Target, a phage tail protein from Lactobacillus: MKQATLKASNVLNRDFTIKDTGANVKILATSLNKIFGATNKLSAEVDKGKDHTWVDYSLVIADQVYSGLVELLHLDKEDAKKLEENMSYSEVFDFYKKMVNDFLQMEVPEVNTLNLDSTENEGEKQDPKEQED

Starting nanobody (each chain is numbered sequentially): QVQLVESGGGLVQAGGSLRLSCAASGFTLSNNIAHWYRQAPGKEREWVAAILFDDGFTHYADSVKGRFTISRDNAKNTVYLQMNSLKPEDTAVYYCNVIHFLSSGRVRSYWGQGTQVTVSS

The predicted pose of the binder on its target:
Amino acid sequence: MKQATLKASNVLNRDFTIKDTGANVKILATSLNKIFGATNKLSAEVDKGKDHTWVDYSLVIADQVYSGLVELLHLDKEDAKKLEENMSYSEVFDFYKKMVNDFLQMEVPEVNTLNLDSTENEGEKQDPKEQED
Amino acid sequence: QVQLVESGGGLVQAGGSLRLSCAASGFTLSNNIAHWYRQAPGKEREWVAAILFDDGFTHYADSVKGRFTISRDNAKNTVYLQMNSLKPEDTAVYYCNVIHFLSSGRVRSYWGQGTQVTVSS
């Protein structure tokens, strides 16, 4: 089981260790989808002539990073505020990035090697998935 | 001069594969956002895939997830789209888009000219 740790004792009086459980992977993947949704919206506005800056992108990314961490770490409003105000954003973002890299890193197998003429045994081991070994 | 040039399109039978390339010149791809979009005749442009930052964050439209892979090679200043298990509904002009963050803080959006992909049944 993979895990990542945020060293937050100086800010929140505890450290957080998050494991790659199915629930945590779902929360993290949803958070990442929201980052892409928000950045795609900004990019569409730039294409229509709106004048955005790097700050606009940074803010929407940061908003989704903190929102995802509130859910992953089960923070109440007070602790969410302390995290945002009193911990280095680069440390927070590095923790988020580590989880994305370690928990969500999935490769899609090449389908061509799976098209052998095994009659109905396509009902056997499907892909794919993750833990194939 | 900033330019994005797509290549690798063509005619392919259903179930086949193609690899699209998007070569950037006039700026460096590293640490930017790259997208692939597609537009079939008579339809609105549809987002296909994105790669955010150099190494880590890829995302795909549901219609292509598991079949397409976006990647980049910073040494060649090129973004790729590997398309496997192609279907007739993947037929479209495919466009590369890069969101470039300038050192001034401004954001620019660059588009390539598109490359035609045709998937026959």

All structures and outcomes here are computed, not measured, and come from evaluating the interfaces of predicted complexes.

## Round 1

With glycine in place of Ala50 and proline in place of Ile99, the nanobody's predicted binding is far weaker. Originally, Ala50 rests against target Phe36, and Ile99 against target Ser43 and Tyr57. The variant cannot be placed reliably; lost packing or a disturbed backbone could be responsible.

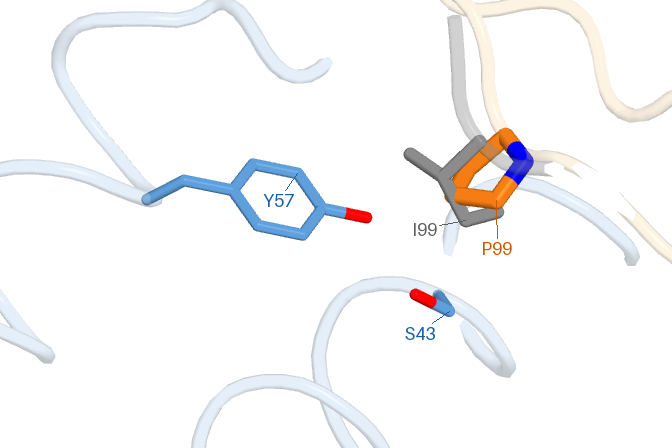
Proline in place of Ile99, overlaid on the earlier pose near target Ser43 and Tyr57, with the old side chain gray, the new orange and target residues blue. Only one of the repeated predictions is pictured each time, with dashes for its possible hydrogen bonds; some don't hold up in repeat predictions, and the text doesn't count them.

## Round 2

Phenylalanine in place of Leu52, with tyrosine in place of Thr58, is computed to be favorable, and this becomes the current lead. Leu52 met only target Phe36, whereas Phe52 also reaches Thr39. The pose shifts, bringing binder Phe53 against target Glu110 and binder Phe57 against target Pro109. Position 58 only grazes Phe36 either way, so the broader ring at 52 is the likelier contributor, though it is not tested alone.

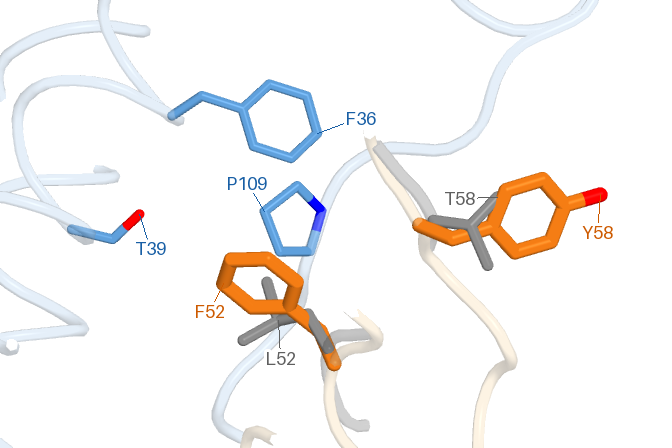
Phenylalanine in place of Leu52 and tyrosine in place of Thr58 near target Phe36, Thr39 and Pro109, with the old binder overlaid on the new pose.

## Round 3

Lysine in place of Thr28 and leucine in place of Asp54 weaken predicted binding. Neither original residue holds a steady contact. Lys28 gains a backbone hydrogen bond to target Asp117, and Leu54 brushes target Asn112 and Asn115, so the contacts do not explain the decline.

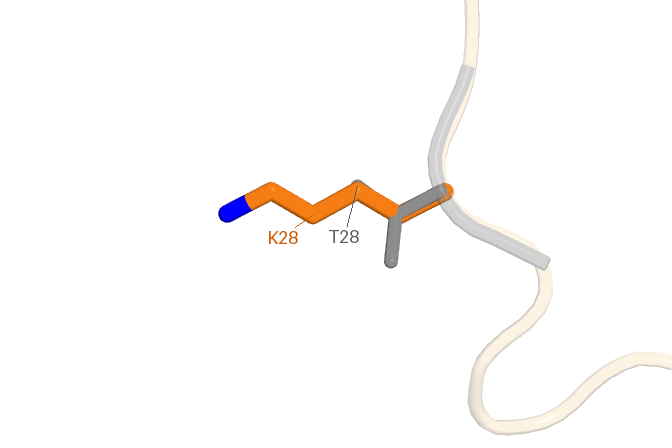
Lysine in place of Thr28, with the old binder overlaid on the new pose and no target residue near enough to draw.

## Round 4

Serine in place of Asp55 makes binding more likely, by the model, and is carried forward. The aspartate only skimmed target Val108 and Glu110; serine hydrogen-bonds to the Val108 backbone. A small, neutral hydroxyl probably suits this acidic loop better than a carboxylate, outweighing the loss of binder Phe53's contact with Glu110 as the pose shifts.

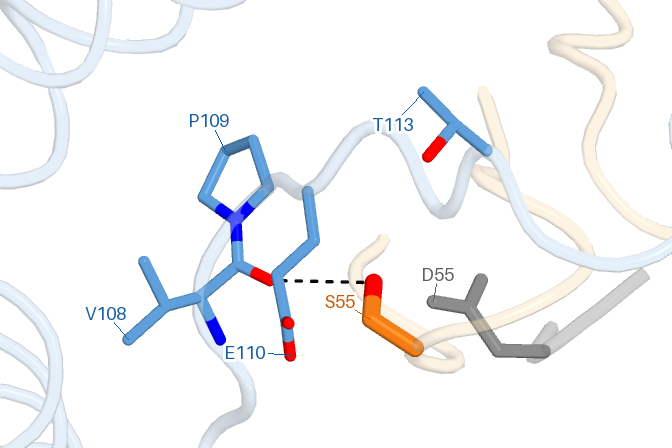
Serine in place of Asp55, beside target Val108, Pro109, Glu110 and Thr113.

## Round 5

This round puts threonine in place of Asn31, glutamine in place of Asp54, tyrosine in place of Phe101 and asparagine in place of Arg106. Predicted binding is much weaker. In the current lead, Asn31 and Asp54 hydrogen-bond to the target's Leu114 backbone and Asn112, respectively. Phe101 sits among target Trp54, Tyr57, Val111 and Leu116, and Arg106 forms a salt bridge with target Glu124. The variant has no dependable pose, and no single mutation can be blamed.

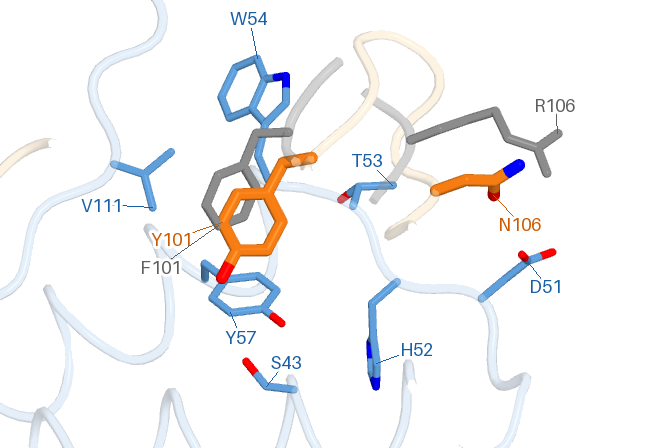
Tyrosine in place of Phe101 and asparagine in place of Arg106, overlaid on the earlier pose near target Asp51, Trp54, Tyr57 and Val111.

## Round 6

With tyrosine in place of Asp54, predicted binding is stronger, and the mutation joins the current lead. A hydrogen bond to target Asn112 gives way to packing along Glu110, Val111 and Asn112. In the shifted pose, binder Ile33 and Phe52 reach target Val111, and binder Asn31 meets Asn112. Wider coverage of this loop appears to outweigh hydrogen bonds lost from binder Asn31, His100 and Leu102.

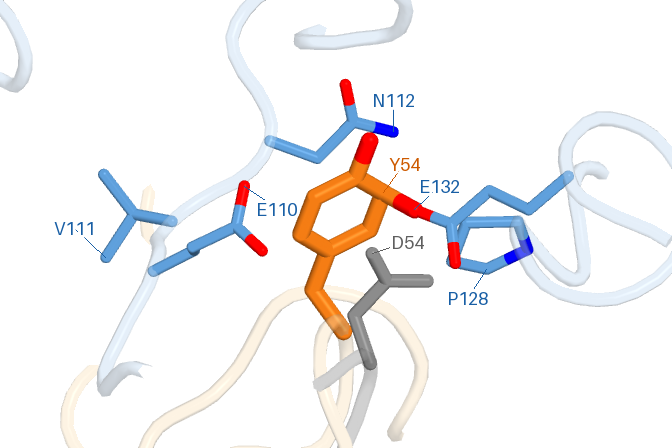
Tyrosine in place of Asp54, with target residues including Glu110, Val111 and Asn112.

## Round 7

Aspartate in place of Gly56 is computed to be unfavorable. Either residue makes only glancing contact with target Glu107, but binder Ile33 and Phe52 now lose target Val111. Charge repulsion or reduced backbone freedom may unsettle CDR2 in this particular sequence.

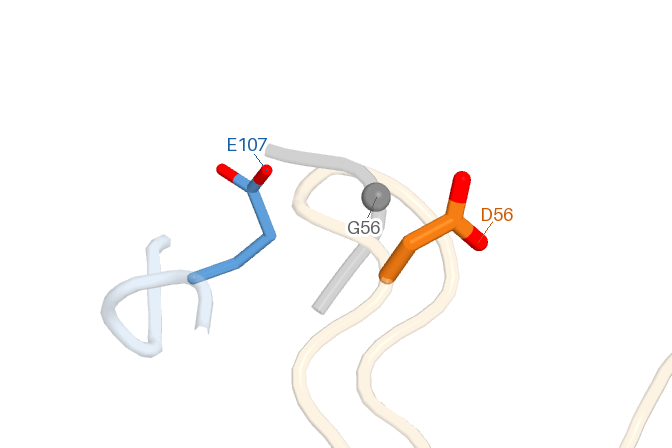
Aspartate in place of Gly56, near target Glu107.

## Round 8

Leucine in place of Phe52 and alanine in place of Gly56 leave the nanobody far less likely to bind, by the model. Leu52 retains target Phe36 and Pro109 but loses Thr39 and Val111, while position 56 still grazes target Glu107. The pose moves, and binder Asn31, Ile33 and Ser55 lose contacts along the target's Val108–Asn112 stretch. This fits a preference for a ring at 52, although alanine may share responsibility.

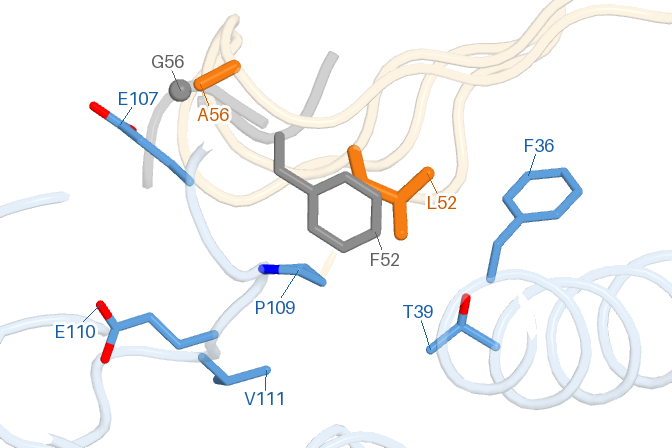
Leucine in place of Phe52 and alanine in place of Gly56, near target Phe36, Thr39, Glu107, Pro109 and Val111.

## Round 9

Predicted binding is essentially unchanged with leucine in place of Tyr58, so the current lead keeps tyrosine. Both side chains scarcely reach target Met106, suggesting that this position contributes little.

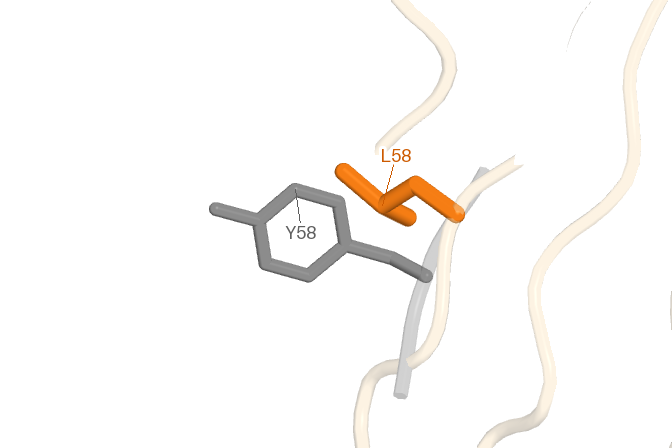
Leucine in place of Tyr58, with no target residue near enough to draw.

## Round 10

The mutations are aspartate in place of Asn32, aspartate in place of Gly56, threonine in place of Tyr58 and proline in place of Ser103. Together they strengthen predicted binding, and all are kept. Asp32 and Pro103 have no steady target contact, while Asp56 and Thr58 only brush target Glu107 and Met106, respectively.

As the pose shifts, binder His59 gains a hydrogen bond to target Asn33, while binder Ile33 and Ser109 lose packing against target Val111 and Asp47. The benefit may be indirect, through loop shape, and cannot be assigned to one mutation. Asp56, unfavorable alone, may be offset by the others or better tolerated among them.

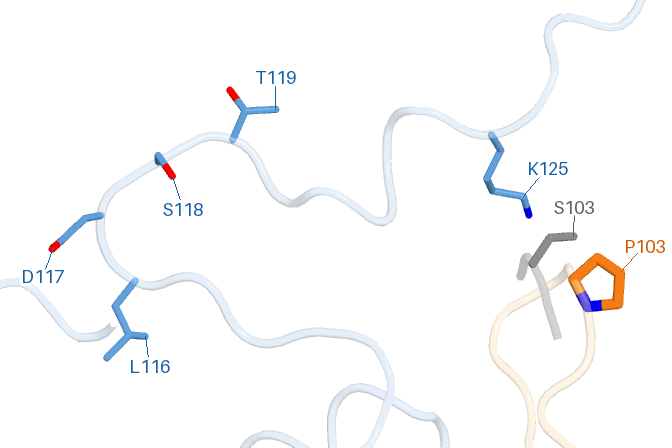
Proline in place of Ser103, with target residues including Leu116, Asp117 and Ser118.

## Round 11

Valine in place of Ile99 and leucine in place of Phe101 make binding less likely, by the model. Position 99 trades target Ser43 for Trp54. Leu101 keeps target Trp54 and picks up Leu116, but loses Tyr57 and Val111; binder His59 also loses its hydrogen bond. The smaller side chains probably fill this hydrophobic site less completely.

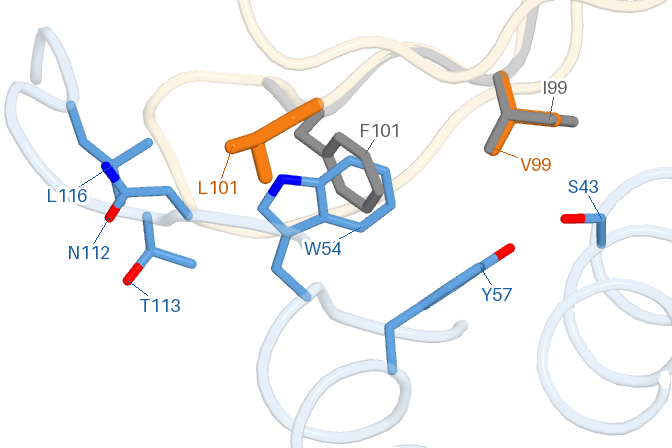
Leucine in place of Phe101 and valine in place of Ile99 near target Ser43, Trp54, Tyr57 and Leu116, with the old binder overlaid on the new pose.

## Round 12

Arginine in place of Phe52, glycine in place of Tyr54, and prolines in place of Leu102 and Arg106 are computed to be highly unfavorable. No reliable pose emerges. The mutations remove two rings that lie against target Val111 and its neighbors, along with Arg106's salt bridge, now to target Asp51. Leu102 has no steady contact, but the prolines could distort CDR3.

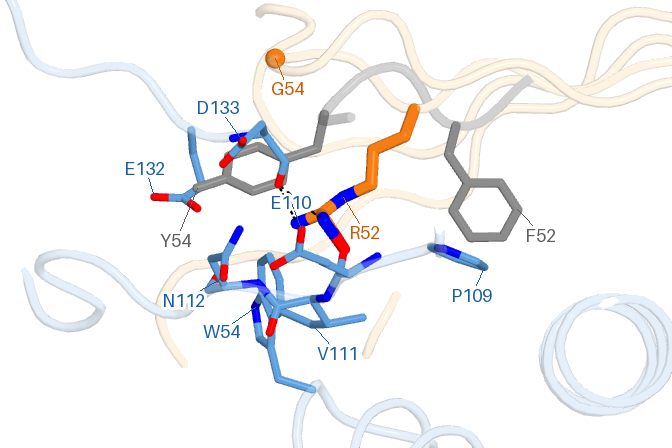
Arginine in place of Phe52 and glycine in place of Tyr54, with target residues including Pro109, Glu110, Val111 and Asn112.

## Round 13

With aspartate in place of Phe52, isoleucine in place of Thr58, leucine in place of Val107 and glutamine in place of Ser109, predicted binding is far weaker. The variant's placement is uncertain, leaving several possible causes. Asp52 would bring charge into a largely nonpolar site. Longer side chains might also disturb Val107's fit against target Val46, His52, Thr53 and Tyr57, or Ser109's hydrogen bond to target Asp47.

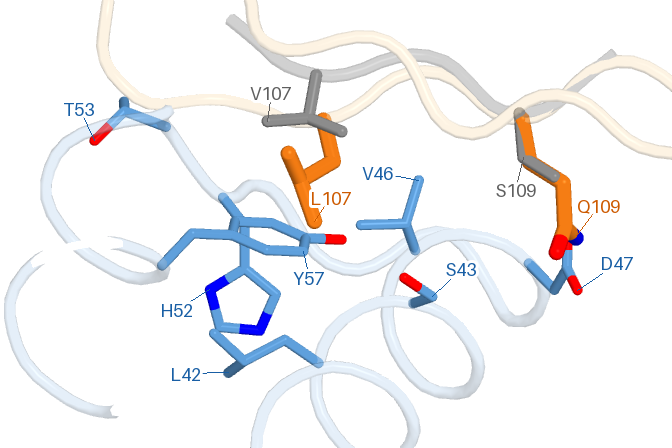
Leucine in place of Val107 and glutamine in place of Ser109, overlaid on the earlier pose near target Val46, Asp47, His52, Thr53 and Tyr57.

## Round 14

This round combines alanine in place of Ser55, asparagine in place of Phe101, tryptophan in place of Pro103 and tyrosine in place of Arg106. By the model, binding is much less likely. In a different pose, Ala55 meets target Phe93, without serine's hydrogen bonds to the backbone of target Val108 and Glu110. Asn101 retains only target Trp54, Tyr106 touches target Asp51 without a salt bridge, and Trp103 finds no steady partner. Both polar and nonpolar losses plausibly contribute.

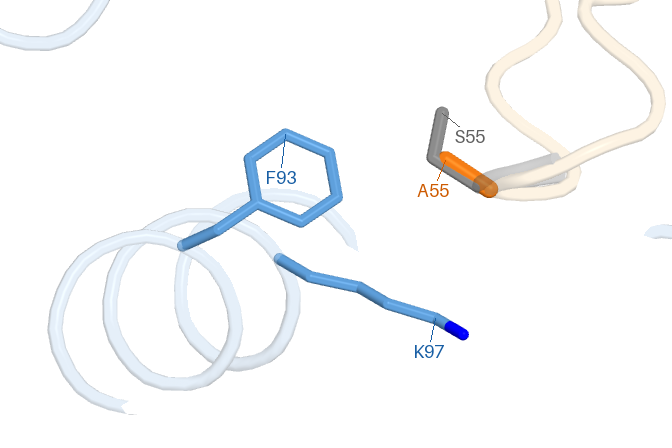
Alanine in place of Ser55 near target Phe93 and Lys97, with the old binder overlaid on the new pose.

## Round 15

Phenylalanine in place of Ala50 sharply weakens predicted binding. Alanine's methyl group already meets target Phe36, and the variant finds no trustworthy pose, suggesting that there is no room for a ring.

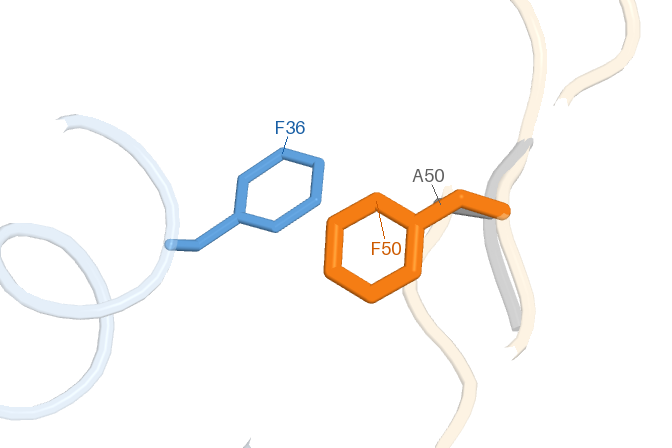
Phenylalanine in place of Ala50, overlaid on the earlier pose beside target Phe36.

## Final design and target preferences

The best design comes from round 10, with far stronger predicted binding than the start. It carries the new residues Asp32, Phe52, Tyr54, Ser55, Asp56 and Pro103, with position 58 back to threonine.

Final sequence: QVQLVESGGGLVQAGGSLRLSCAASGFTLSNDIAHWYRQAPGKEREWVAAIFFYSDFTHYADSVKGRFTISRDNAKNTVYLQMNSLKPEDTAVYYCNVIHFLPSGRVRSYWGQGTQVTVSS

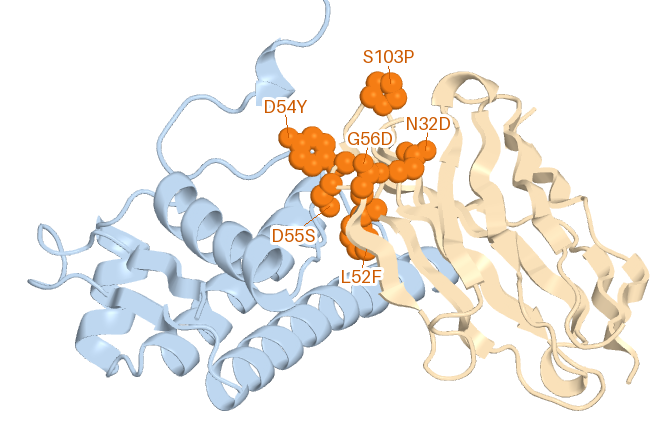
The final complex, with the target pale blue, the binder pale orange and side chains that differ from the start as orange spheres.

The predictions favor a CDR2 that bridges the target's Phe36 helix and its Met106–Asn112 loop. On the binder, that means a small alanine at 50, aromatic rings at 52 and 54, and a small hydrogen-bonding side chain at 55. Binder Phe57 and His59, never varied, add packing around target Phe36, and His59 bonds to target Asn33.

In CDR3, the favored design keeps hydrophobic Ile99, Phe101 and Val107 against the target surface around Ser43, Val46, Trp54 and Tyr57. Binder Arg106 pairs with target Asp51, while Ser109 and framework Trp111 hydrogen-bond to target Asp47. Binder Gly105 and Val107 add backbone hydrogen bonds to target Trp54 and His52. CDR3 mutations come only in combinations, so individual requirements there are less certain.

The predictions disfavor bulk at binder position 50, and combinations that shrink or charge 52, replace Phe101 or remove Arg106. Position 58 appears the most forgiving.